Q: Before any changes, what chemical problem does this site pose? The target is a Mov34/MPN/PAD-1 family protein from Alphaproteobacteria, and the binder is a 67-residue minibinder.
Target sequence: MTKLLLPNAVRAGIRTYLATRTDRNEHGGLLLGYRKAGAVEIKEATFPNRWDKASPIRFYRSAMGHRTMALREWIVSGGTIGWVGEWHSHPFGSSSPSSIDRNSWRAISNHTGEQMVFLIFGLEDVFVGAQFPRNGALRSLSLAEQSDDANLYQ
Starting binder sequence: MKETITVDLDNNRVTVDIDSSDDEVEFDVVVEDEDGDTVKFTVKAPRKAAKRFRRYFSNLFDFPPER

In silico complex, binder last:
């Protein structure tokens, strides 16, 4: 059984980022964190950084800035904080994954050979999923516990 | 030991220079976009980080740009 720990600060950071968007596009980034026995602990999410400000939008649309941030964090942490998944938003409603989302997640997990975790932020809800590699299942995770610091999904 | 890895993706270039000694590895990373703007950083890590670096780098940069 997979457990996912989502810190309140990470969730709030994503919600704040989304609240400041003026368009109705999907937005997204990478999830970075720790892989532990039977669990993934999210540490942070990536967003467009200060590089976007110096070279508007098109330089970070290729995901290169996100990948570079993920690489730096892995190196700085000595290999303990790594790429564990992705997040994105559905600006017009439900957090339910589309077939395009599910196909993308399968490809990502097949590529890494690892279980990958995925968040979709709807207007008022969040889908939490774990995709198993080698054409494995997508498991929807449910909120199991809330604390002052984090939500646990399983 | 010294090695260099370069990846070109969507008109951006990532270059990683890796300098391994007995105890440490130094990573010198340069990311250059199509307009010539760069982000650079240098980080030292324990020697053991070099063992898993290539797999992690491949996971991040050989992955297609879709989400």
């Amino acid at each position: 059984m997979t457990k996912l720990l989502l810190p309140n600060a990470v969730r709030a950071g994503i919600r704040t980022y989304l609240a400041t968007r003026t368009d109705r596009n999907e937005h997204g980034g990478l999830l970075l964190g720790y892989r532990k026995a039977g669990a993934v602990e999210i540490k942070e999410a990536t967003f467009p950084n200060r590089w976007d400000k110096a070279s508007p939008i098109r330089f970070y649309r290729s995901a290169m800035g996100h990948r570079t941030m993920a690489l730096r964090e892995w190196i700085v942490s000595g290999g303990t904080i790594g790429w564990v998944g992705e997040w994105h938003s559905h600006p017009f409603g439900s957090s339910s994954p589309s077939s395009i989302d599910r196909n993308s997640w399968r490809a990502i997990s097949n590529h890494t050979g690892e279980q990958m975790v995925f968040l979709i932020f709807g207007l008022e809800d969040v889908f939490v999923g774990a995709q198993f590699p080698r054409n494995g299942a997508l498991r929807s995770l449910s909120l199991a516990e809330q604390s002052d610091d984090a939500n646990l999904y399983q | 030991m010294k090695e260099t890895i370069t990846v070109d993706l969507d008109n951006n270039r990532v270059t990683v220079d890796i300098d391994s000694s007995d105890d440490e590895v130094e990573f010198d990373v340069v990311v250059e976009d199509e307009d010539g703007d760069t982000v650079k950083f240098t980080v030292k890590a324990p020697r053991k980080a070099a063992k898993r670096f290539r797999r992690y780098f491949s996971n991040l940069f050989d992955f297609p740009p879709e989400r």

A: The site is mixed. One helix offers greasy side chains, target Met64, Leu71, Trp74, Ile75 and Val76, with Trp83 on a neighbouring strand. Around them sit positive charges, target Arg50, Arg58, Arg61, Arg67 and Arg72, and a few acids, Glu26, Glu86 and Asp101. A binder has to cover the greasy part while placing polar and charged groups where they find partners. The starting design does this with a sheet, one helix and a short tail: Phe53, Tyr56, Phe57 and Leu60 on the helix meet target Leu71, Trp74 and Trp83, while strand residues such as Leu9, Phe27 and Val43 spread along the target helix. The structures here are models, and every statement about binding is a computed prediction, not a measurement.

Q: Round one pairs L9I, on the first strand, with D33E, on the third. Are they likely to hurt the interaction with the target?

A: No, the interaction is predicted to stay about the same, so the starting design remains the current lead. Leu9 packs on target Met64 and Arg67, whereas Ile9 reaches Ala63 instead. Asp33 lies against target Trp51; Glu33 forms a salt bridge with Arg50 and touches Met64. Both replacements keep the character of the original, greasy for greasy and acid for acid, which may be why so little changes.

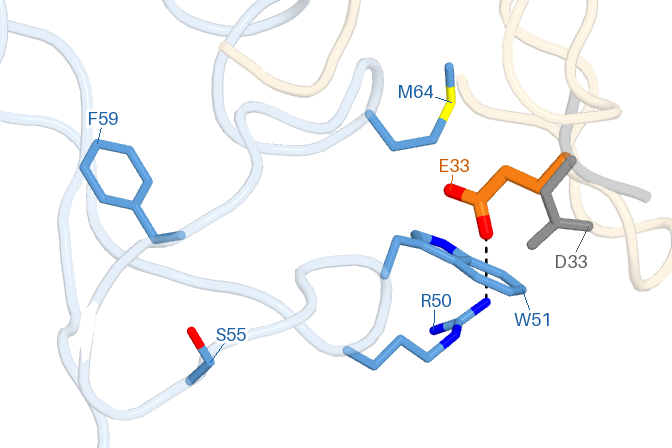
D33E in round one, with the old side chain in gray, the new one in orange and target residues including Arg50, Trp51 and Met64 in blue. Only one of the repeated predictions is pictured each time, with dashes for its possible hydrogen bonds; the description keeps to bonds found in a majority of the models.

Q: Round two combines F27L, on the third strand, with R67E, at the very end of the tail. Would you expect the pair to help the binder engage the target?

A: No, it is expected to hinder engagement, and the lead stays as it was. Leu27 still packs on target Ile75, as Phe27 does. Arg67 lightly touches target Glu86 and Ser104, but Glu67 has no steady contact. Swapping a positive charge for a negative one near an acid is a plausible cause, though the two mutations are not separated here.

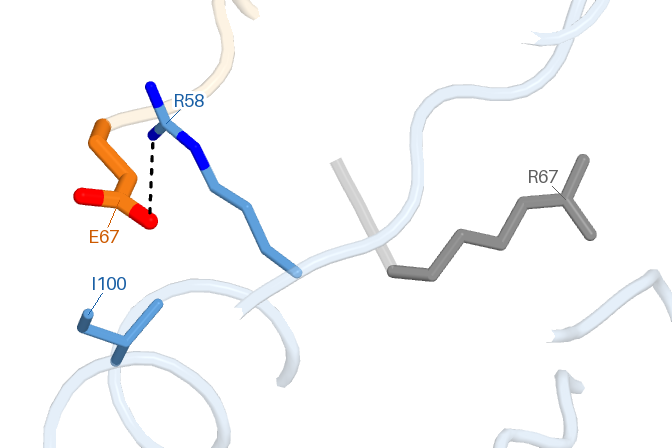
R67E in round two, with the old binder laid onto the new pose and target Arg58 and Ile100 shown.

Q: Round three brings L9Y on the first strand and F53W on the helix. How do these substitutions alter the interaction?

A: It is predicted to be diminished, so neither is kept. Leu9 has packing on target Met64 and Arg67, while Tyr9 only grazes Ala63. Phe53 sits against target Leu71 and Trp74, and Trp53 keeps only Trp74. The neighbouring Arg52 also loses its hydrogen bond to the backbone of Gly79. The larger aromatic side chains may simply fit less well, but the pair cannot say which one costs more.

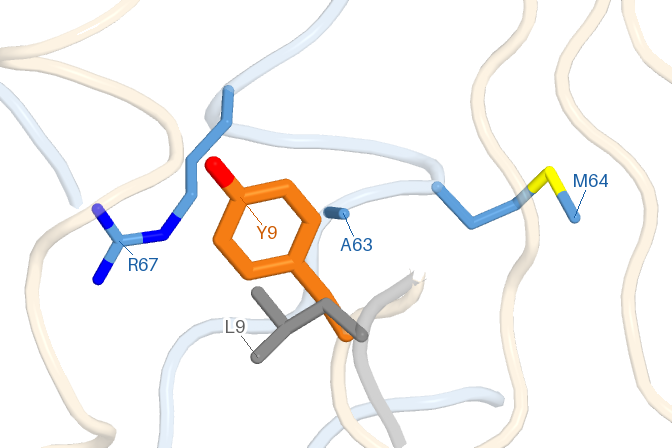
L9Y in round three, beside target Ala63, Met64 and Arg67.

Q: Round four tries L9M, again on the first strand, with N59D, on the helix. Does this pair weaken binding?

A: No, it is predicted to strengthen it, and both mutations are carried forward in a new lead. Met9 still packs on target Arg67. Asp59 keeps everything Asn59 had: packing on target Trp83 and Thr112, and a hydrogen bond from its own backbone to His111. Nearby, binder Asn12 moves its packing from Met64 to Ala63, and Val31 picks up Ala63. These contacts don't clearly explain the gain, nor show which mutation brings it.

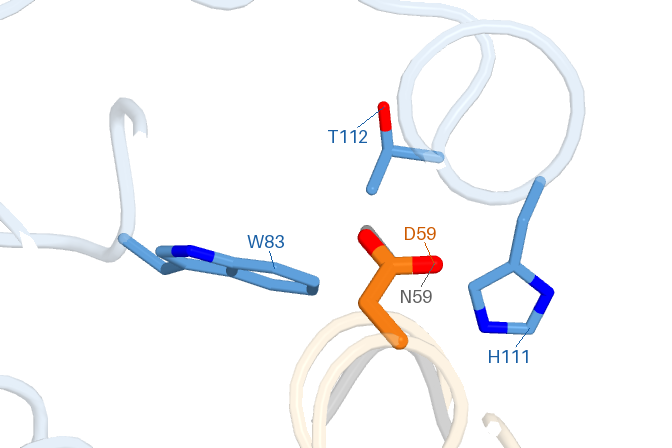
N59D in round four, beside target Trp83, His111 and Thr112.

Q: Round five puts A45Q at the end of the fourth strand and A49L at the start of the helix. What is the binding consequence?

A: Enhanced binding, by prediction, and both mutations join the lead. Ala45 hardly touches target Ile75, whereas the side chain of Gln45 hydrogen-bonds to the backbone of Ile75 and Val76. Ala49 only brushes Trp74, while Leu49 packs on Trp74 and Gly78. A polar group that finds backbone partners and a larger greasy one against a tryptophan both suit this edge of the site, though their shares of the gain are unknown.

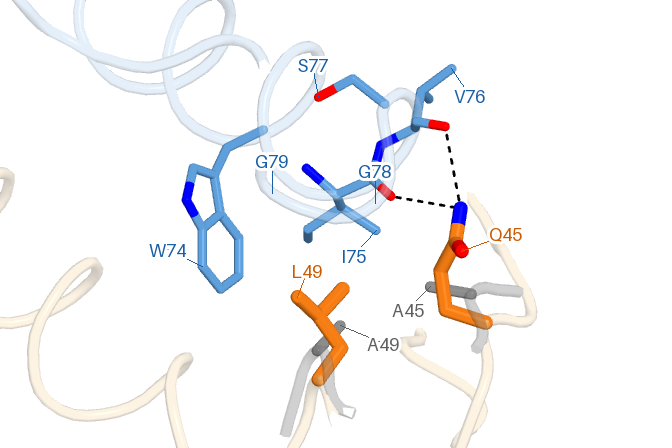
A45Q and A49L in round five, beside target Trp74 to Gly79.

Q: Round six changes M9I on the first strand and D37E on the fourth. How does this variant bind compared with the current lead?

A: It is modelled to bind about as the lead does, so the lead is unchanged. Met9 packs on target Ala63 and Arg67, and Ile9 touches the same two residues more lightly. Glu37 keeps the salt bridge that Asp37 makes with target Arg50. With the charge preserved and a greasy side chain still at 9, a small effect is reasonable.

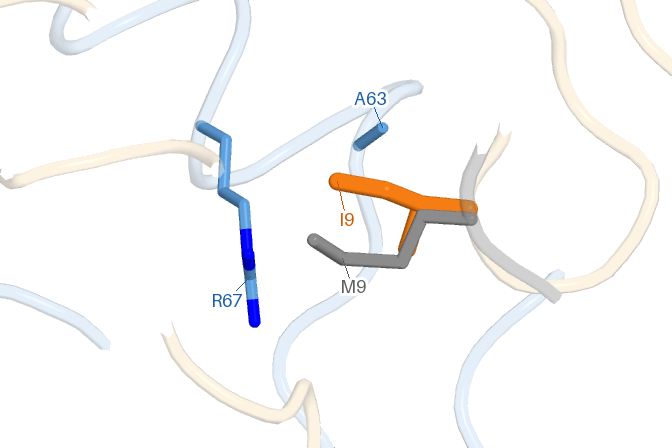
M9I in round six, beside target Ala63 and Arg67.

Q: Round seven pairs V31T, mid-sheet on the third strand, with P65D in the tail. Is it likely to hurt the interaction?

A: No, the predicted interaction is about the same, and the lead stands. Thr31 keeps Val31's packing on target Met64 and Thr68 and adds a hydrogen bond to Thr68. Asp65 loses the packing that Pro65 has on target Tyr60, and binder Asp33 drops its salt bridge with Arg50. Gains and losses may roughly cancel.

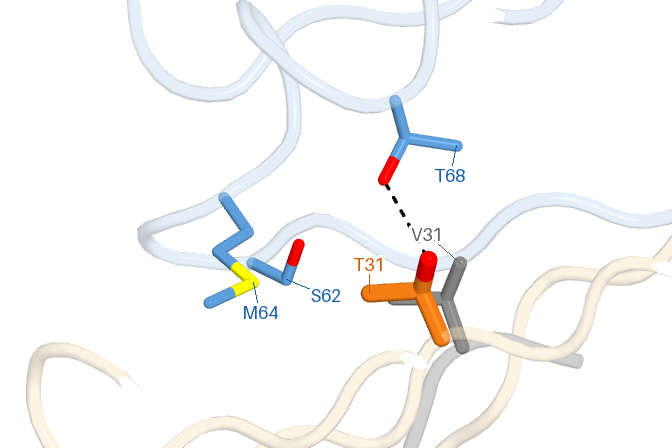
V31T in round seven, beside target Ser62, Met64 and Thr68.

Q: Round eight takes E34A, in a loop after the third strand, and D62K, in the loop after the helix. Would you expect them to help?

A: No, engagement is predicted to be nearly unaffected, and neither is adopted. Residue 34 has no steady contact with the target as Glu or as Ala, and residue 62 only grazes target His111 as Asp or as Lys. The model does lose the salt bridges from binder Asp33 and Asp37 to target Arg50, yet the prediction hardly moves. Those surface charge pairs may therefore contribute little.

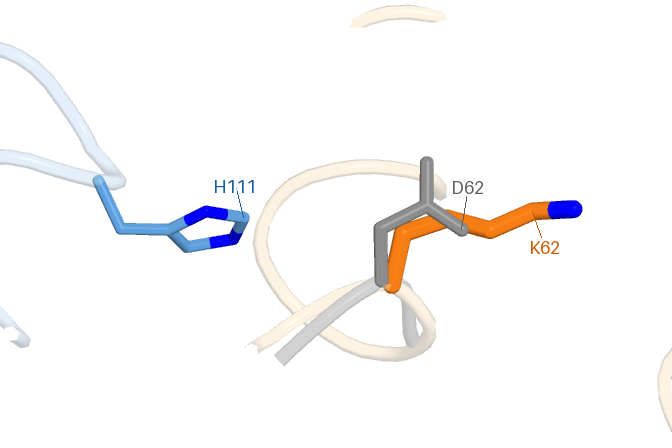
D62K in round eight, beside target His111.

Q: Round nine joins D33N, on the third strand, with Y56R, in the middle of the helix. How do they alter the interaction?

A: It is predicted to be greatly diminished, and the lead is kept. Tyr56 packs on target Ala70, Leu71, Trp74, Gly82 and Trp83, and its side chain hydrogen-bonds to the backbone of Ala70 and Trp83. Arg56 retains only Trp74, plus a hydrogen bond to the backbone of Gly79, and the whole pose shifts. Asn33 still packs on Met64 but gives up the salt bridge with Arg50. Putting a charged chain where an aromatic ring was buried in contacts is the likelier cause, though the pair leaves that unproven.

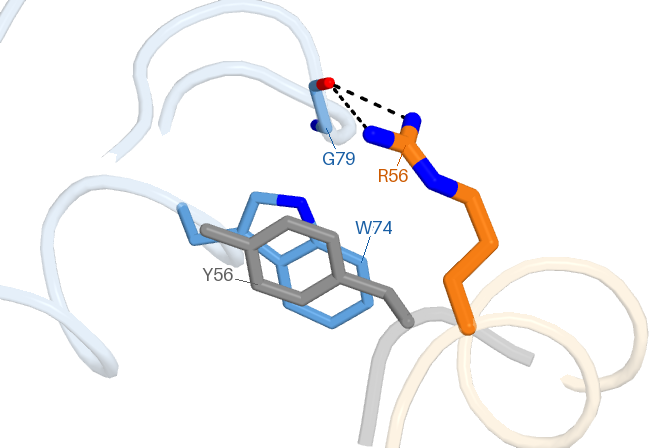
Y56R in round nine, with the old binder laid onto the new pose and target Trp74 and Gly79 shown.

Q: Round ten has V43L on the fourth strand and L49H at the start of the helix. Does the pair weaken binding?

A: Yes, by a large predicted margin, so the lead remains. Leu43 keeps the same packing on target Ile75 and Val76 as Val43. His49 loses Leu49's packing on Trp74, holding on to Gly78 and hydrogen-bonding to its backbone. Trading a greasy side chain for a polar one beside a tryptophan probably costs something, but the contacts alone don't account for so large a drop.

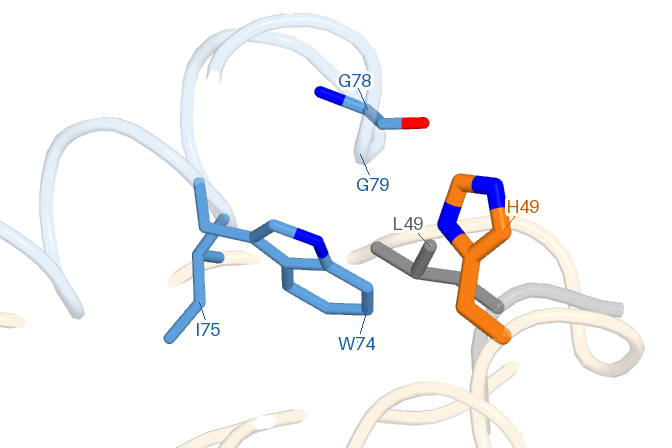
L49H in round ten, beside target Trp74, Ile75, Gly78 and Gly79.

Q: Round eleven makes Y56F on the helix and E66D in the tail. What is the binding consequence?

A: Binding is predicted to be about unaltered, and the lead is retained. Phe56 loses both backbone hydrogen bonds and the contacts with target Gly82 and Trp83, but still packs on Ala70, Leu71 and Trp74. Asp66 packs on Tyr60, which Glu66 only brushes. The surviving aromatic ring may supply most of what position 56 needs.

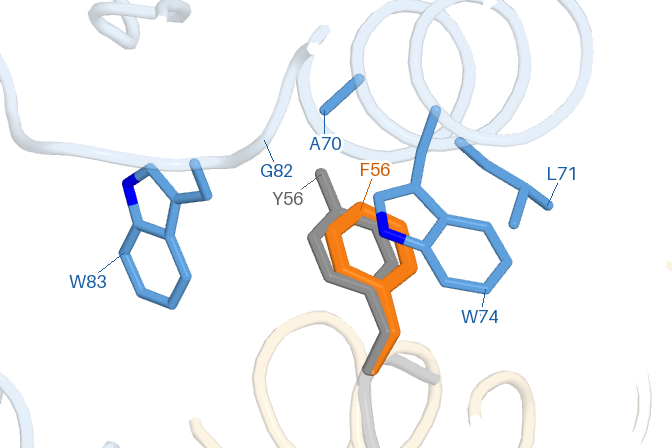
Y56F in round eleven, beside target Ala70, Leu71, Trp74, Gly82 and Trp83.

Q: Round twelve tests D37E on the fourth strand together with E66D in the tail. How does it bind compared with the lead?

A: About equally, according to the prediction, so nothing is carried forward. This time Glu37 loses the salt bridge that Asp37 has with target Arg50. Asp66 gains a hydrogen bond to Ser104 but sits near Glu86, which has the same charge. One helpful and one unhelpful effect could offset the lost salt bridge only in part, so the contacts leave the tie not fully explained.

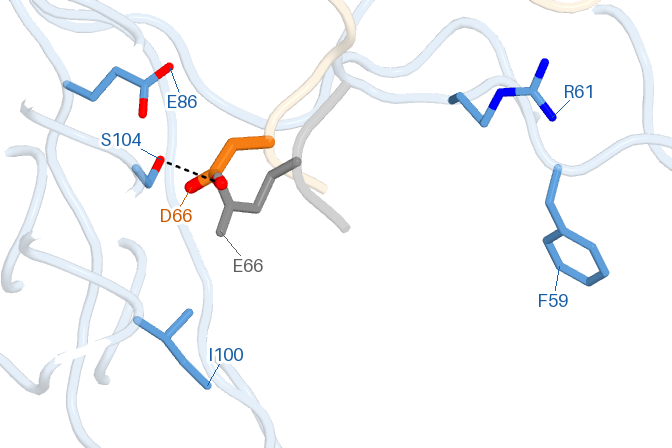
E66D in round twelve, beside target Phe59, Arg61, Glu86, Ile100 and Ser104.

Q: Round thirteen sets L49F, at the start of the helix, beside R67A, at the tail's end. Is it likely to hurt the interaction?

A: Yes, it is predicted to hurt it, and the lead holds. Phe49 actually touches more of the target than Leu49, adding Ile75 and Gly79 to Trp74 and Gly78, but binder Phe53 loses its packing on Leu71. Arg67 makes only a light contact with target Arg58, and Ala67 makes equally light ones. The bulkier ring may disturb its neighbour, and the lost positive charge may also matter; the pair doesn't decide between them.

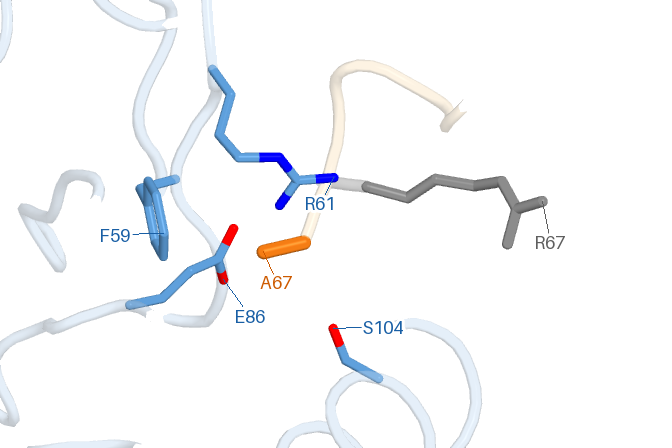
R67A in round thirteen, with the old binder laid onto the new pose and target Phe59, Arg61, Glu86 and Ser104 shown.

Q: Round fourteen offers D59T on the helix and P65Y in the tail. Would you expect them to help?

A: No, predicted engagement is about the same, and the lead stays. Thr59 keeps every contact of Asp59: target Trp83, Thr112 and the backbone hydrogen bond to His111. Tyr65 swaps Pro65's packing on Tyr60 for faint touches on Arg67 and Ile108. The pose shifts, yet the predicted outcome hardly does, which suggests that the acid at 59 is not essential.

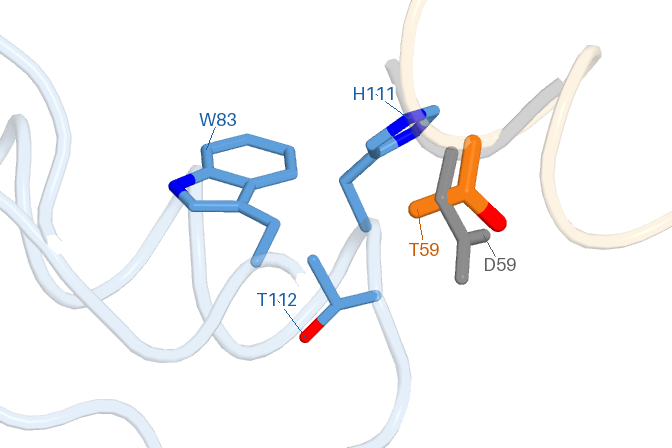
D59T in round fourteen, beside target Trp83, His111 and Thr112.

Q: Round fifteen repeats Y56F on the helix, now with E66Y in the tail. How do they alter the interaction?

A: They are predicted to leave it about unaltered, and neither is kept. Phe56 again loses the hydrogen bonds to the target backbone but packs on Leu71 and Trp74. Tyr66 barely reaches Ala63, much as Glu66 barely reaches Phe59, Tyr60 and Arg61. As in round eleven, an aromatic ring at 56 seems to be enough.

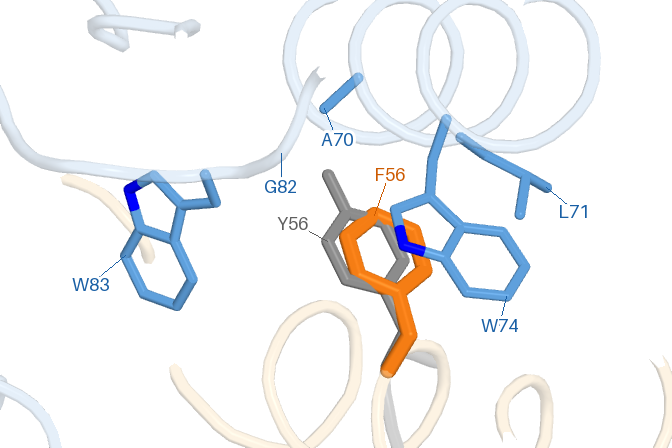
Y56F in round fifteen, beside target Ala70, Leu71, Trp74, Gly82 and Trp83.

Q: Round sixteen changes two tail positions, F63Q and E66T. Does that weaken binding?

A: No, binding looks about unaffected in the prediction, and the lead is unchanged. Phe63 packs on target Ala107, Ile108 and His111, with its backbone hydrogen-bonded to Arg67. Gln63 gives up that packing and instead contacts and hydrogen-bonds Arg67. Thr66 settles on Ile108, perhaps making up for part of the loss.

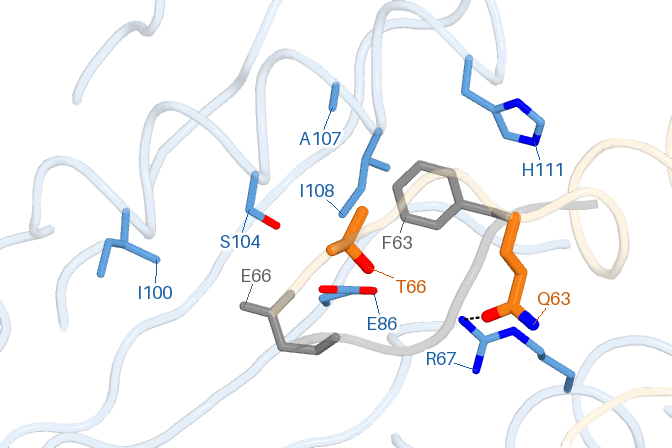
F63Q and E66T in round sixteen, beside target residues including Arg67, Ser104, Ile108 and His111.

Q: Round seventeen combines N12S, on the second strand, with D33N, on the third. What is the binding consequence?

A: Enhanced binding, by prediction, and both mutations enter the lead. Ser12 and Asn33 each keep the packing on target Met64 that Asn12 and Asp33 had. Asn33 gives up the salt bridge with Arg50, but binder Asp37 gains a hydrogen bond to Trp51 and Phe61 gains packing on Ala63. Smaller or uncharged polar groups may sit more easily beside methionine, though the pair doesn't show which matters. D33N was also in round nine's much weaker pair, which turns suspicion further towards Y56R there.

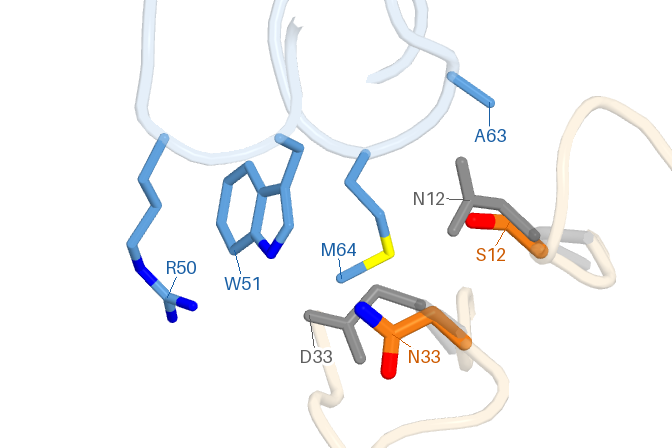
D33N and N12S in round seventeen, beside target Arg50, Trp51, Ala63 and Met64.

Q: Which design leads at the end?

A: The round seventeen design, carrying L9M, N12S, D33N, A45Q, A49L and N59D, is predicted to bind far better than the start.
Final binder sequence: MKETITVDMDNSRVTVDIDSSDDEVEFDVVVENEDGDTVKFTVKQPRKLAKRFRRYFSDLFDFPPER

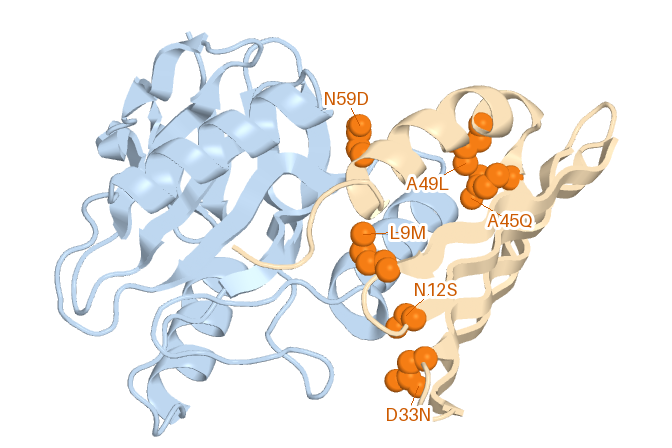
The whole final complex, with the target in pale blue, the binder in pale orange and the side chains that differ from the start as orange spheres.

Q: So what does this target want from a binder?

A: The predictions favor a greasy, partly aromatic helix face against target Leu71, Trp74 and Trp83. Position 56 wants an aromatic ring: Phe is tolerated twice, while Arg appears in a far weaker pair. Position 49 favors Leu, since His and Phe both come in losing pairs, and Phe53 looks better left alone than widened to Trp. At 9, Leu, Ile and Met all serve, but Tyr is in a weaker pair.

Polar groups pay where they have partners. Gln45, reaching the backbone of target Ile75 and Val76, belongs to a winning pair. Arg67 is worth keeping: Glu and Ala there both accompany losses, and in the final model it forms salt bridges with target Glu26 and Asp101. An acid at 37 can pair with target Arg50, but losing that bridge costs little in the predictions, and 33 works as Asp, Glu or Asn.

Other places are forgiving. Position 59 accepts Asp or Thr, and 31, 34, 62, 63, 65 and 66 all change without much predicted effect. What to avoid is a charged or polar side chain against target Trp74, oversized aromatics at tight positions, and a negative charge at the tail's end. Because mutations came in pairs, these remain leanings, not proofs.